The target is a Nudix hydrolase domain-containing protein from the Parcubacteria group.

Target sequence, possibly one domain of the protein: MMKIQRRKANFVPFRRTRGGVEVYLSQRSKIAKQFPDMWSFWGGGIEEGESPEQAMRREVKEELVYEFPLCTFFGIYYDTAPNEKHIFYAEVGDDFENEIEIKEGQGGKFFSRREIAGLLNLVPGDELALNDLFALLEGR

Starting nanobody, numbered, like the target, sequentially along the chain: QVQLVESGGGLVQAEGSLRLSCLVSGDILSSRAAGWYRQAPGKQREFVARIFSDGDAKYADSVRGRFTISKDNSKKTLYLQMGSLQPEDTAVYYCRLVSRDIYWGQGTQVTVSS

Predicted complex (target, then binder):
């Protein structure tokens, strides 16, 4: 029987550019207990008594000092730890990087689908969620 | 279309206080996070404070304990109470609502003399 390490609420800011959809990922701390120095979704553990959405909103505030007016639940995915990831996405504008304050990890970057396909240090398992998310957003 | 109008800036001596106001056209202040930013001459615009839709607030380290962000939804006004002002707080101050399609206002100048 698979034993879930953590239940996480994760979020994916995205933008639409002339070159297509890009997603904003977080590079984990080099001293992180899980997946150090790797790229992954923003977010963290769901606390006792929180819904996934409540946890996601708390993590947006903590990690980016920000608040999405609209944020949409995407689904539940697993990495290789395994962690159970409740993933949300939110469309952001061109000023997003200038409006946030990154408080955790090594920083963030927008990635195209092609750039993610070439990314050697993506958290194992996250490619499944990212592939599905790009398919959804590119079809809209 | 939402418009943002900053006011309340001016010249003040070090250790002084000012209260900035941001009048928001339309009835969206209650449902959106809102914040203050500042830009000193020759520097990039930087975050100062944000108040969230639930009333929680967060501050840049450089102003924590000296500045207080607040809002009055009935007056459609965002506030920044600035205390213990220092010359390094001299900047044009801007308010902003969190939105996909947002406009920056013209800002209000704060000048702190030594």
């Amino acid at each position: 029987m698979m034993k879930i390490q953590r239940r996480k609420a994760n979020f994916v800011p995205f933008r639409r550019t002339r070159g297509g959809v890009e997603v904003y990922l977080s590079q984990r701390s080099k001293i992180a207990k899980q997946f150090p120095d790797m790229w992954s979704f923003w977010g963290g553990g769901i606390e006792e008594g929180e819904s996934p959405e409540q946890a996601m909103r708390r993590e947006v505030k903590e990690e980016l000092v920000y608040e999405f007016p609209l944020c949409t639940f995407f689904g539940i995915y697993y990495d290789t730890a395994p962690n159970e990831k409740h993933i949300f996405y939110a469309e952001v504008g061109d000023d997003f990087e200038n409006e946030i304050e990154i408080k955790e990890g090594q920083g963030g970057k927008f990635f195209s689908r092609r750039e993610i396909a070439g990314l050697l240090n993506l958290v194992p398992g996250d490619e499944l969620a990212l592939n599905d998310l790009f398919a959804l957003l590119e079809g809209r | 279309q939402v418009q943002l109008v900053e006011s309340g800036g001016g010249l003040v001596q070090a250790e002084g206080s000012l209260r900035l106001s941001c009048l928001v056209s339309g009835d969206i202040l209650s449902s959106r996070a809102a914040g203050w930013y500042r830009q000193a001459p020759g520097k990039q615009r930087e975050f100062v404070a944000r108040i969230f839709s639930d009333g929680d607030a967060k501050y840049a380290d450089s102003v924590r304990g000296r500045f207080t962000i607040s809002k009055d939804n009935s007056k459609k006004t965002l506030y920044l109470q600035m205390g213990s002002l220092q010359p390094e707080d001299t900047a044009v101050y801007y308010c902003r609502l969190v939105s996909r399609d947002i406009y920056w206002g013209q800002g209000t100048q704060v000048t702190v003399s030594s």

Structures and outcomes alike are computational estimates, the latter drawn from predicted interface scores, and nothing here has been measured in the laboratory.

What does D56S, a replacement in CDR2, do to the starting nanobody? Predicted affinity decreases, so the starting design remains the current lead. D56 forms a salt bridge with the target's K61, whereas S56 makes only slight contact with it. Serine has no charge to offer the lysine, which probably explains the loss.

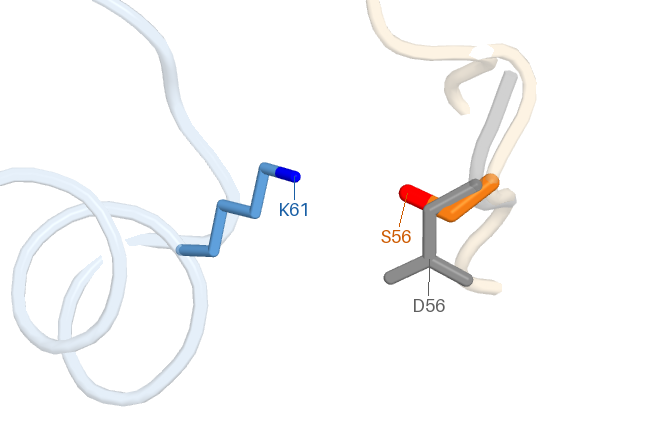
Close-up of D56S with the target's K61; the old side chain is gray, the new one orange and the target residue blue. Throughout, dashed lines are the polar contacts of just the one model drawn; the text goes by what most predictions agree on, which may be fewer bonds.

R96 sits in CDR3. How does the R96M mutant fare? It is a far poorer predicted binder, and the current lead stays. R96 packs against the target's D95 and E99 and forms salt bridges with both. The model finds no dependable placement for M96, so its contacts can't be compared, but methionine's lack of charge is a likely cause.

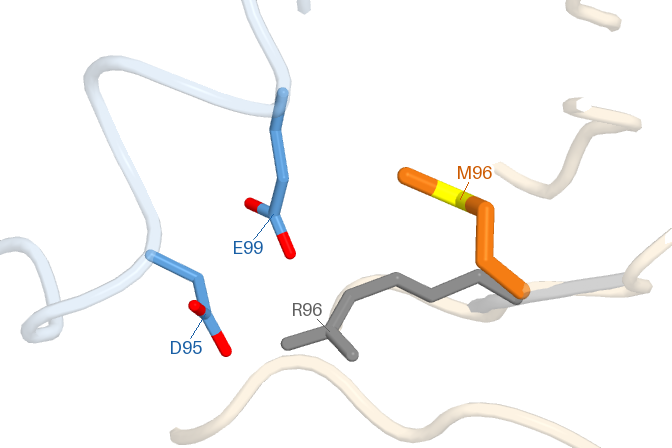
Close-up of R96M, laid onto the earlier design's pose, with the target's D95 and E99.

Would an aromatic side chain serve at the same position, as in R96Y? The modelled interaction gets much weaker, and R96 is kept. Tyrosine can pack and hydrogen-bond, but it can't replace arginine's positive charge beside the target's D95 and E99. That seems the simplest inference, though this mutant's pose is also too uncertain to read.

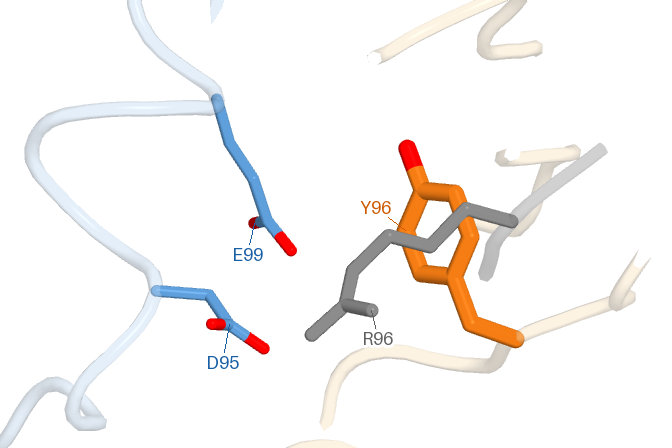
Close-up of R96Y with the target's D95 and E99.

What follows from F52I/D54S/R100Q, two replacements in CDR2 and one in CDR3? This mutant is a poorer predicted binder and is not carried forward. In the current lead, F52 packs on the target's K61, V65, Y66 and E67, D54 forms a salt bridge with K61, and R100 forms one with E91. The new contacts are not reliably modelled. Two charged partners disappear at once, which may account for the drop, but the three effects can't be separated.

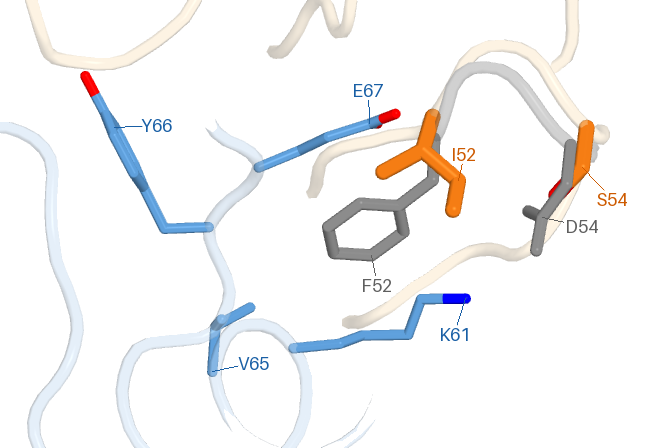
Close-up of F52I and D54S, laid onto the earlier design's pose, with the target's K61, V65, Y66 and E67.

In CDR1, what does R32W do? Predicted affinity decreases sharply, and the current lead is unchanged. R32 packs on the target's P69. Tryptophan might be expected to suit a proline, yet the model can't place this mutant with confidence. Its bulk may be too much here, though no contacts are available to confirm that.

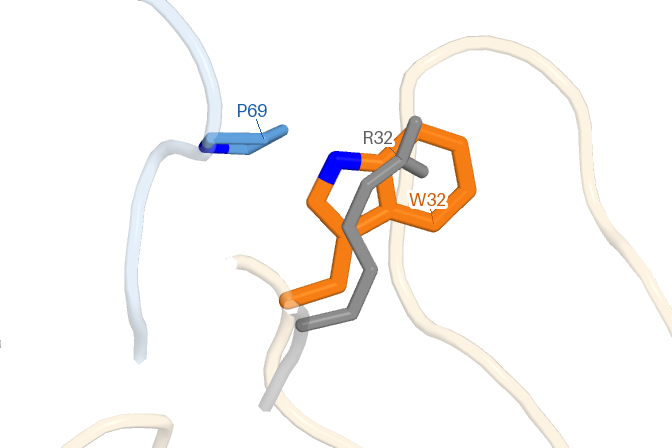
Close-up of R32W with the target's P69.

How does S53T/R100G, with one replacement in CDR2 and one in CDR3, compare? The modelled interaction gets stronger, and this mutant becomes the current lead. T53 keeps both hydrogen bonds that S53 makes to the target's E67, one from its backbone and one from its side chain, and also packs on that residue. G100 gives up R100's salt bridge with the target's E91, while the nanobody's S99 gains a backbone hydrogen bond to the target's E99. Threonine's extra methyl group may help, but the pair shares the credit.

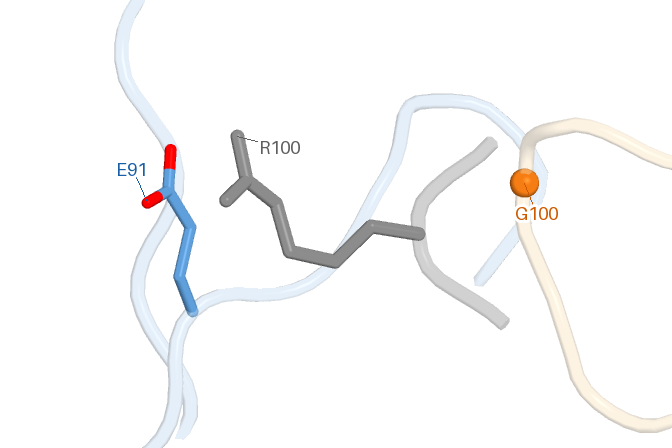
Close-up of R100G with the target's E91.

Now F52L, in CDR2: what does this single replacement change? Predicted affinity increases, and L52 is carried forward. F52 packs on the target's K61, V65, Y66 and E67; L52 keeps all of these except Y66. The whole pose also shifts, so that the nanobody's Y37 packs on the target's D95 and hydrogen-bonds to the side chain of E99 instead of its backbone. Leucine's smaller size may permit this new arrangement, although the contacts alone don't prove it.

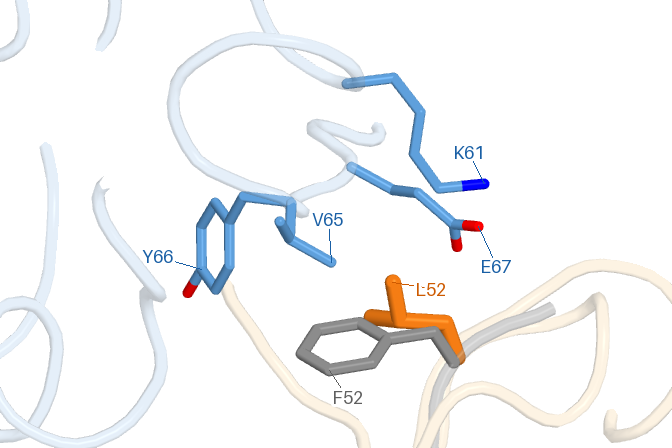
Close-up of F52L, with the old binder laid onto the new pose, and the target's K61, V65, Y66 and E67.

Can CDR3 take the larger, aromatic side chain of V98Y? The mutant is a far poorer predicted binder, so V98 stays. In the current lead, V98 packs on the target's Y66 and E99. No trustworthy pose emerges for Y98. Tyrosine is much bigger than valine, and crowding is a plausible reason.

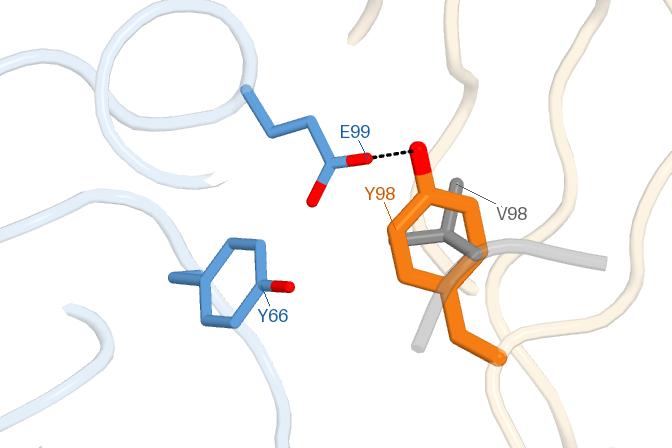
Close-up of V98Y with the target's Y66 and E99.

What if R96K, in CDR3, swaps one positive charge for another? The modelled interaction gets weaker, and the current lead keeps R96. In the shifted pose, R96 forms a salt bridge only with the target's D95, while K96 reaches both D95 and E99. Against that gain, the nanobody's K58 stops packing on the target's N98 and E99. The contacts point both ways and don't clearly explain the result.

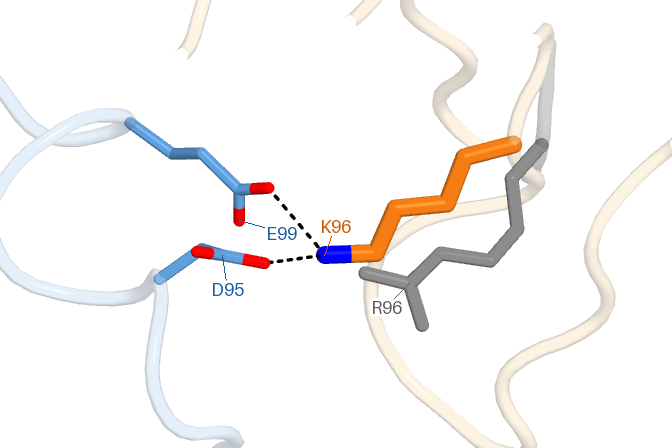
Close-up of R96K with the target's D95 and E99.

How does the same lysine behave in company, in R32Y/R96K/V98L, which changes CDR1 once and CDR3 twice? This one is a better predicted binder and becomes the current lead. Y32 still packs on the target's P69, L98 still packs on Y66 and E99, and K96 again forms salt bridges with D95 and E99. The nanobody's D101 now packs on the target's G93 and its side chain hydrogen-bonds to the backbone of D94, despite the like charge nearby. Since R96K alone is unfavorable, the gain presumably depends on Y32, L98 or the combination; which one remains unknown.

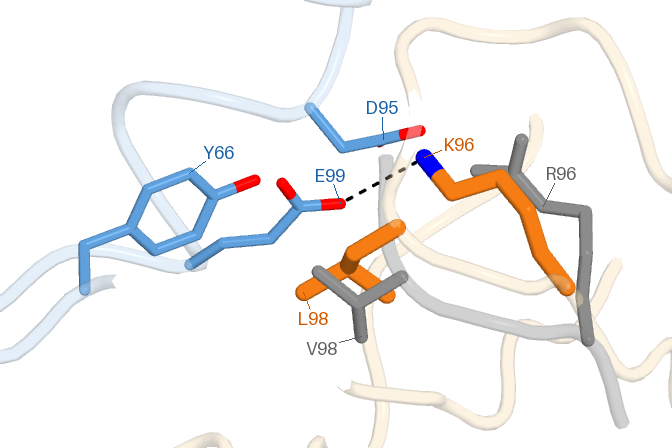
Close-up of V98L and R96K with the target's Y66, D95 and E99.

What becomes of T53S/D56N/L98V, two replacements in CDR2 and one in CDR3? Predicted affinity decreases sharply, and the current lead stands. S53 keeps the hydrogen bonds to the target's E67 but not T53's packing. V98 loses L98's packing on Y66 and E99, and D101's contacts with G93 and D94 vanish. Position 56 touches the target only lightly before and after. Smaller side chains at 53 and 98 probably fill the interface less well, though the shares can't be divided.

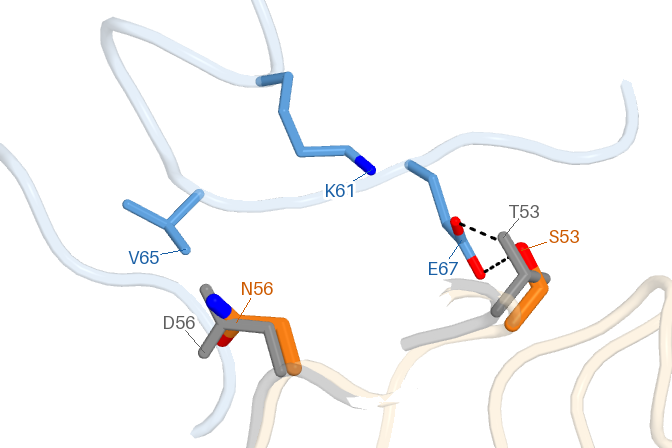
Close-up of T53S and D56N with the target's K61, V65 and E67.

Consider Y32D/L52N/T53K, which alters CDR1 once and CDR2 twice. Does it help? The modelled interaction gets much weaker, and none of the three is kept. Y32 packs on the target's P69, L52 on K61, V65, Y66 and E67, and T53 both packs on and hydrogen-bonds to E67. The mutant has no dependable pose. Putting polar asparagine in place of greasy leucine is one likely cost, but the test doesn't isolate it.

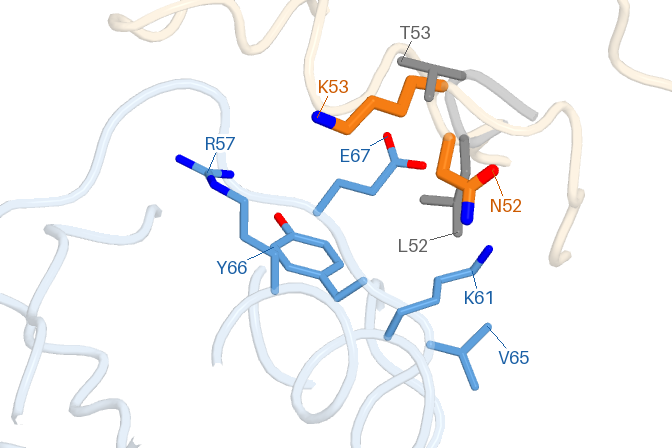
Close-up of L52N and T53K, laid onto the earlier design's pose, with the target's R57, K61, V65, Y66 and E67.

How does the gentler-looking Y32Q/L52V, in CDR1 and CDR2, perform? It is a poorer predicted binder, and the current lead holds. Q32 only grazes the target's E67 and P69, where Y32 packs on P69. V52 still packs on Y66 and E67 but no longer on K61 or V65, and D101's contacts with G93 and D94 are lost. Valine is shorter than leucine, which may explain the reduced reach at 52.

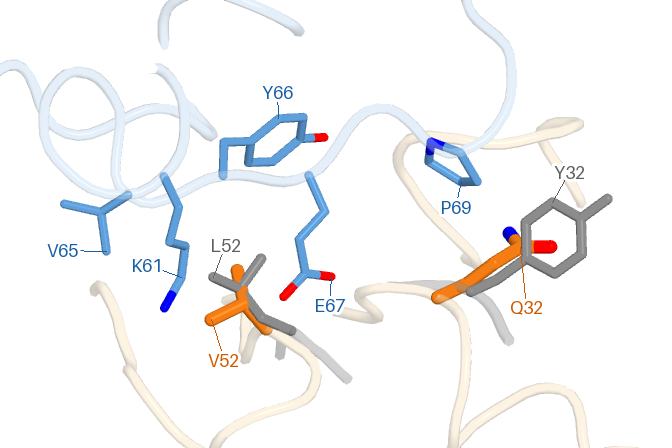
Close-up of L52V and Y32Q with the target's K61, V65, Y66, E67 and P69.

And L52D/K96R/L98F, with one replacement in CDR2 and two in CDR3? Predicted affinity falls steeply, so the current lead is retained. L52 packs on the target's K61, V65, Y66 and E67, K96 pairs with D95 and E99, and L98 packs on Y66 and E99. The mutant's own contacts can't be trusted. K96R preserves the charge, so a charged aspartate in leucine's place looks like the more probable problem, with F98's size also a candidate.

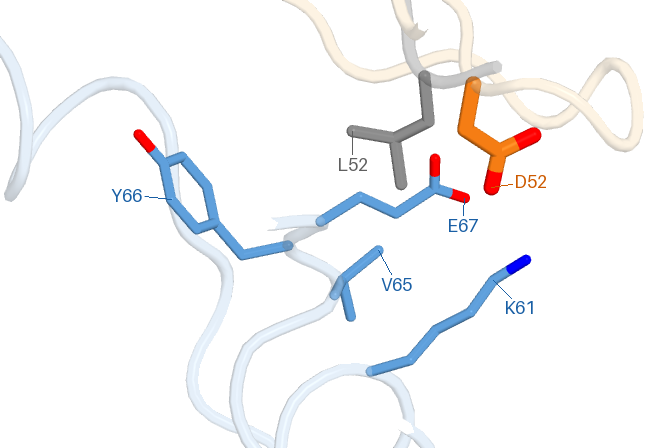
Close-up of L52D with the target's K61, V65, Y66 and E67.

What does Y32I/D54R/G100L do across all three CDRs? The mutant is a much poorer predicted binder and is set aside. D54 forms a salt bridge with the target's K61, although it also lies near the like-charged E67. R54 instead places a second positive charge close to K61. I32 has only faint contact with P69, L100 only faint contact with L70, and L52 stops packing on K61. Charge repulsion at 54 is a reasonable explanation, but the other two replacements may contribute.

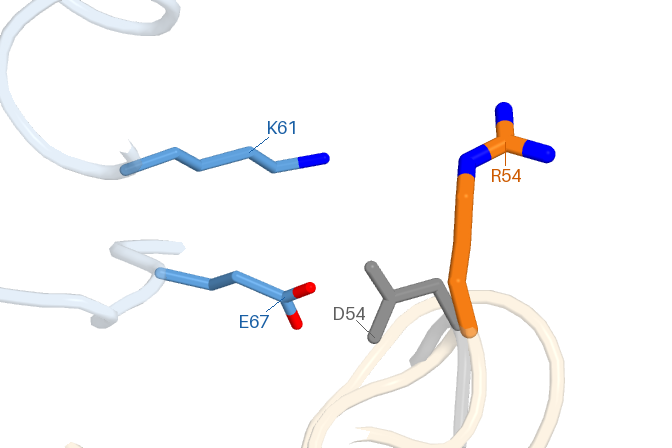
Close-up of D54R with the target's K61 and E67.

Does T53D/G100S, in CDR2 and CDR3, improve matters? The modelled interaction becomes far weaker, and T53 and G100 remain. D53 keeps the backbone hydrogen bond to the target's E67 but loses the side chain's hydrogen bond and packing. S100 touches the target's E91, V92 and G93 as lightly as G100 does. An acid facing another acid is probably the main trouble, although G100S isn't tested alone.

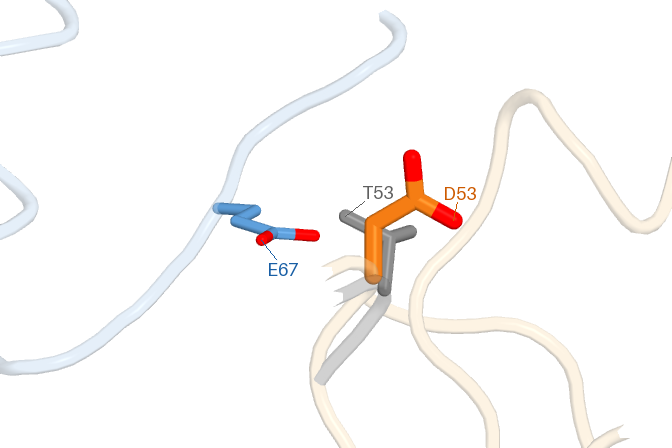
Close-up of T53D with the target's E67.

T53V/K58G changes two CDR2 positions. With what effect? Predicted affinity drops heavily, leaving the current lead in place. T53 hydrogen-bonds to the target's E67 and packs on it, while K58's side chain hydrogen-bonds to the backbone of N98 and I100. No confident structure shows what replaces these contacts. Neither valine nor glycine has a side chain able to hydrogen-bond, a shared shortcoming that fits the result.

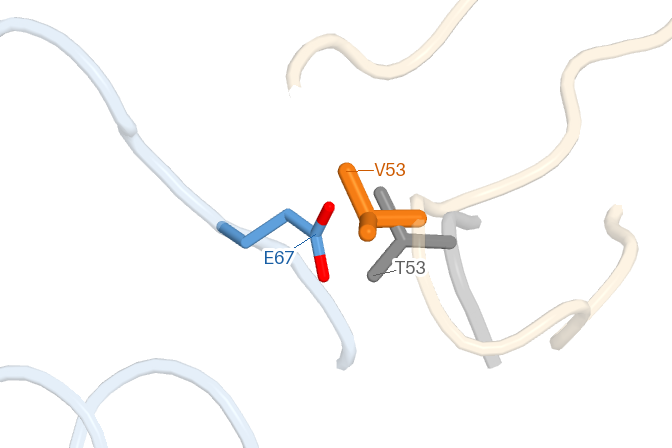
Close-up of T53V with the target's E67.

Finally, what does D101R do in CDR3? The result is a far poorer predicted binder, and D101 is retained. D101 packs on the target's G93 and hydrogen-bonds to the backbone of D94, even with the acidic D94 and D95 close by. R101 packs on L70 instead. Arginine's opposite charge might seem attractive here, but the model doesn't pair it with either aspartate; losing D101's contacts is the likelier cause.

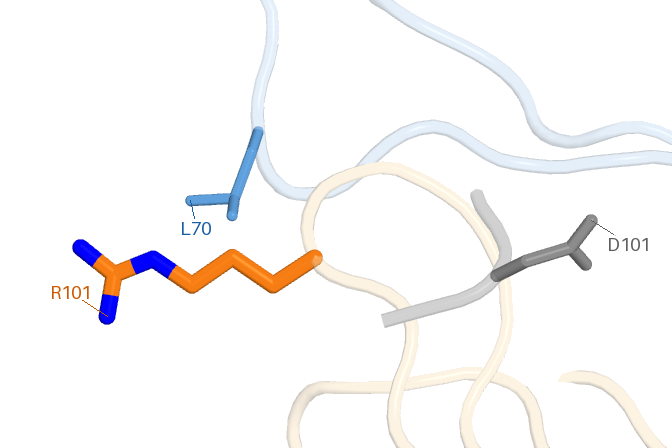
Close-up of D101R, with the old binder laid onto the new pose, and the target's L70.

Which design is the overall best? It is the R32Y/R96K/V98L mutant, which also carries S53T, R100G and F52L, and it is a far better predicted binder than the starting nanobody.

Final nanobody: QVQLVESGGGLVQAEGSLRLSCLVSGDILSSYAAGWYRQAPGKQREFVARILTDGDAKYADSVRGRFTISKDNSKKTLYLQMGSLQPEDTAVYYCKLLSGDIYWGQGTQVTVSS

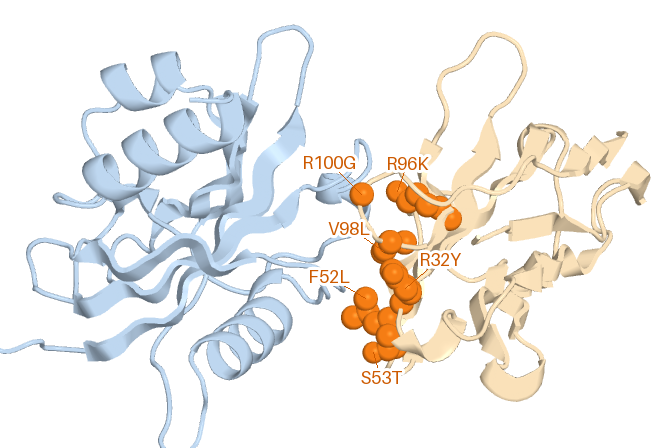
The whole final complex, with the target pale blue, the binder pale orange and the side chains that differ from the start shown as orange spheres.

What, then, does this target want from a binder? The predictions favor a medium-sized greasy side chain at 52, lying over the target's K61, V65, Y66 and E67. Leucine beats phenylalanine there in a direct comparison, while isoleucine, valine, asparagine and aspartate appear only in weaker mutants with other replacements. At 53, threonine suits E67 by combining hydrogen bonds with packing; serine, valine, lysine and aspartate all fall short in company.

Charge matters around these contacts. An acid at 54 matches K61, and a positive side chain at 96 matches D95 and E99. Uncharged residues at 96 fare very badly, but the choice between lysine and arginine depends on the surroundings. K58 and D101 appear useful for reaching the target's backbone, with the evidence clearer for D101 because it is tested alone. D56 helps in the starting pose, but touches the target only lightly later.

At 98, leucine looks suitable and tyrosine too large, while tyrosine at 32 seems to sit well on P69, where tryptophan does not. Neither favorable choice is isolated. The salt bridge from R100 to E91 appears dispensable, at least alongside S53T. The things to avoid are a new acid facing E67, a positive charge beside K61, and oversized side chains at 32 or 98.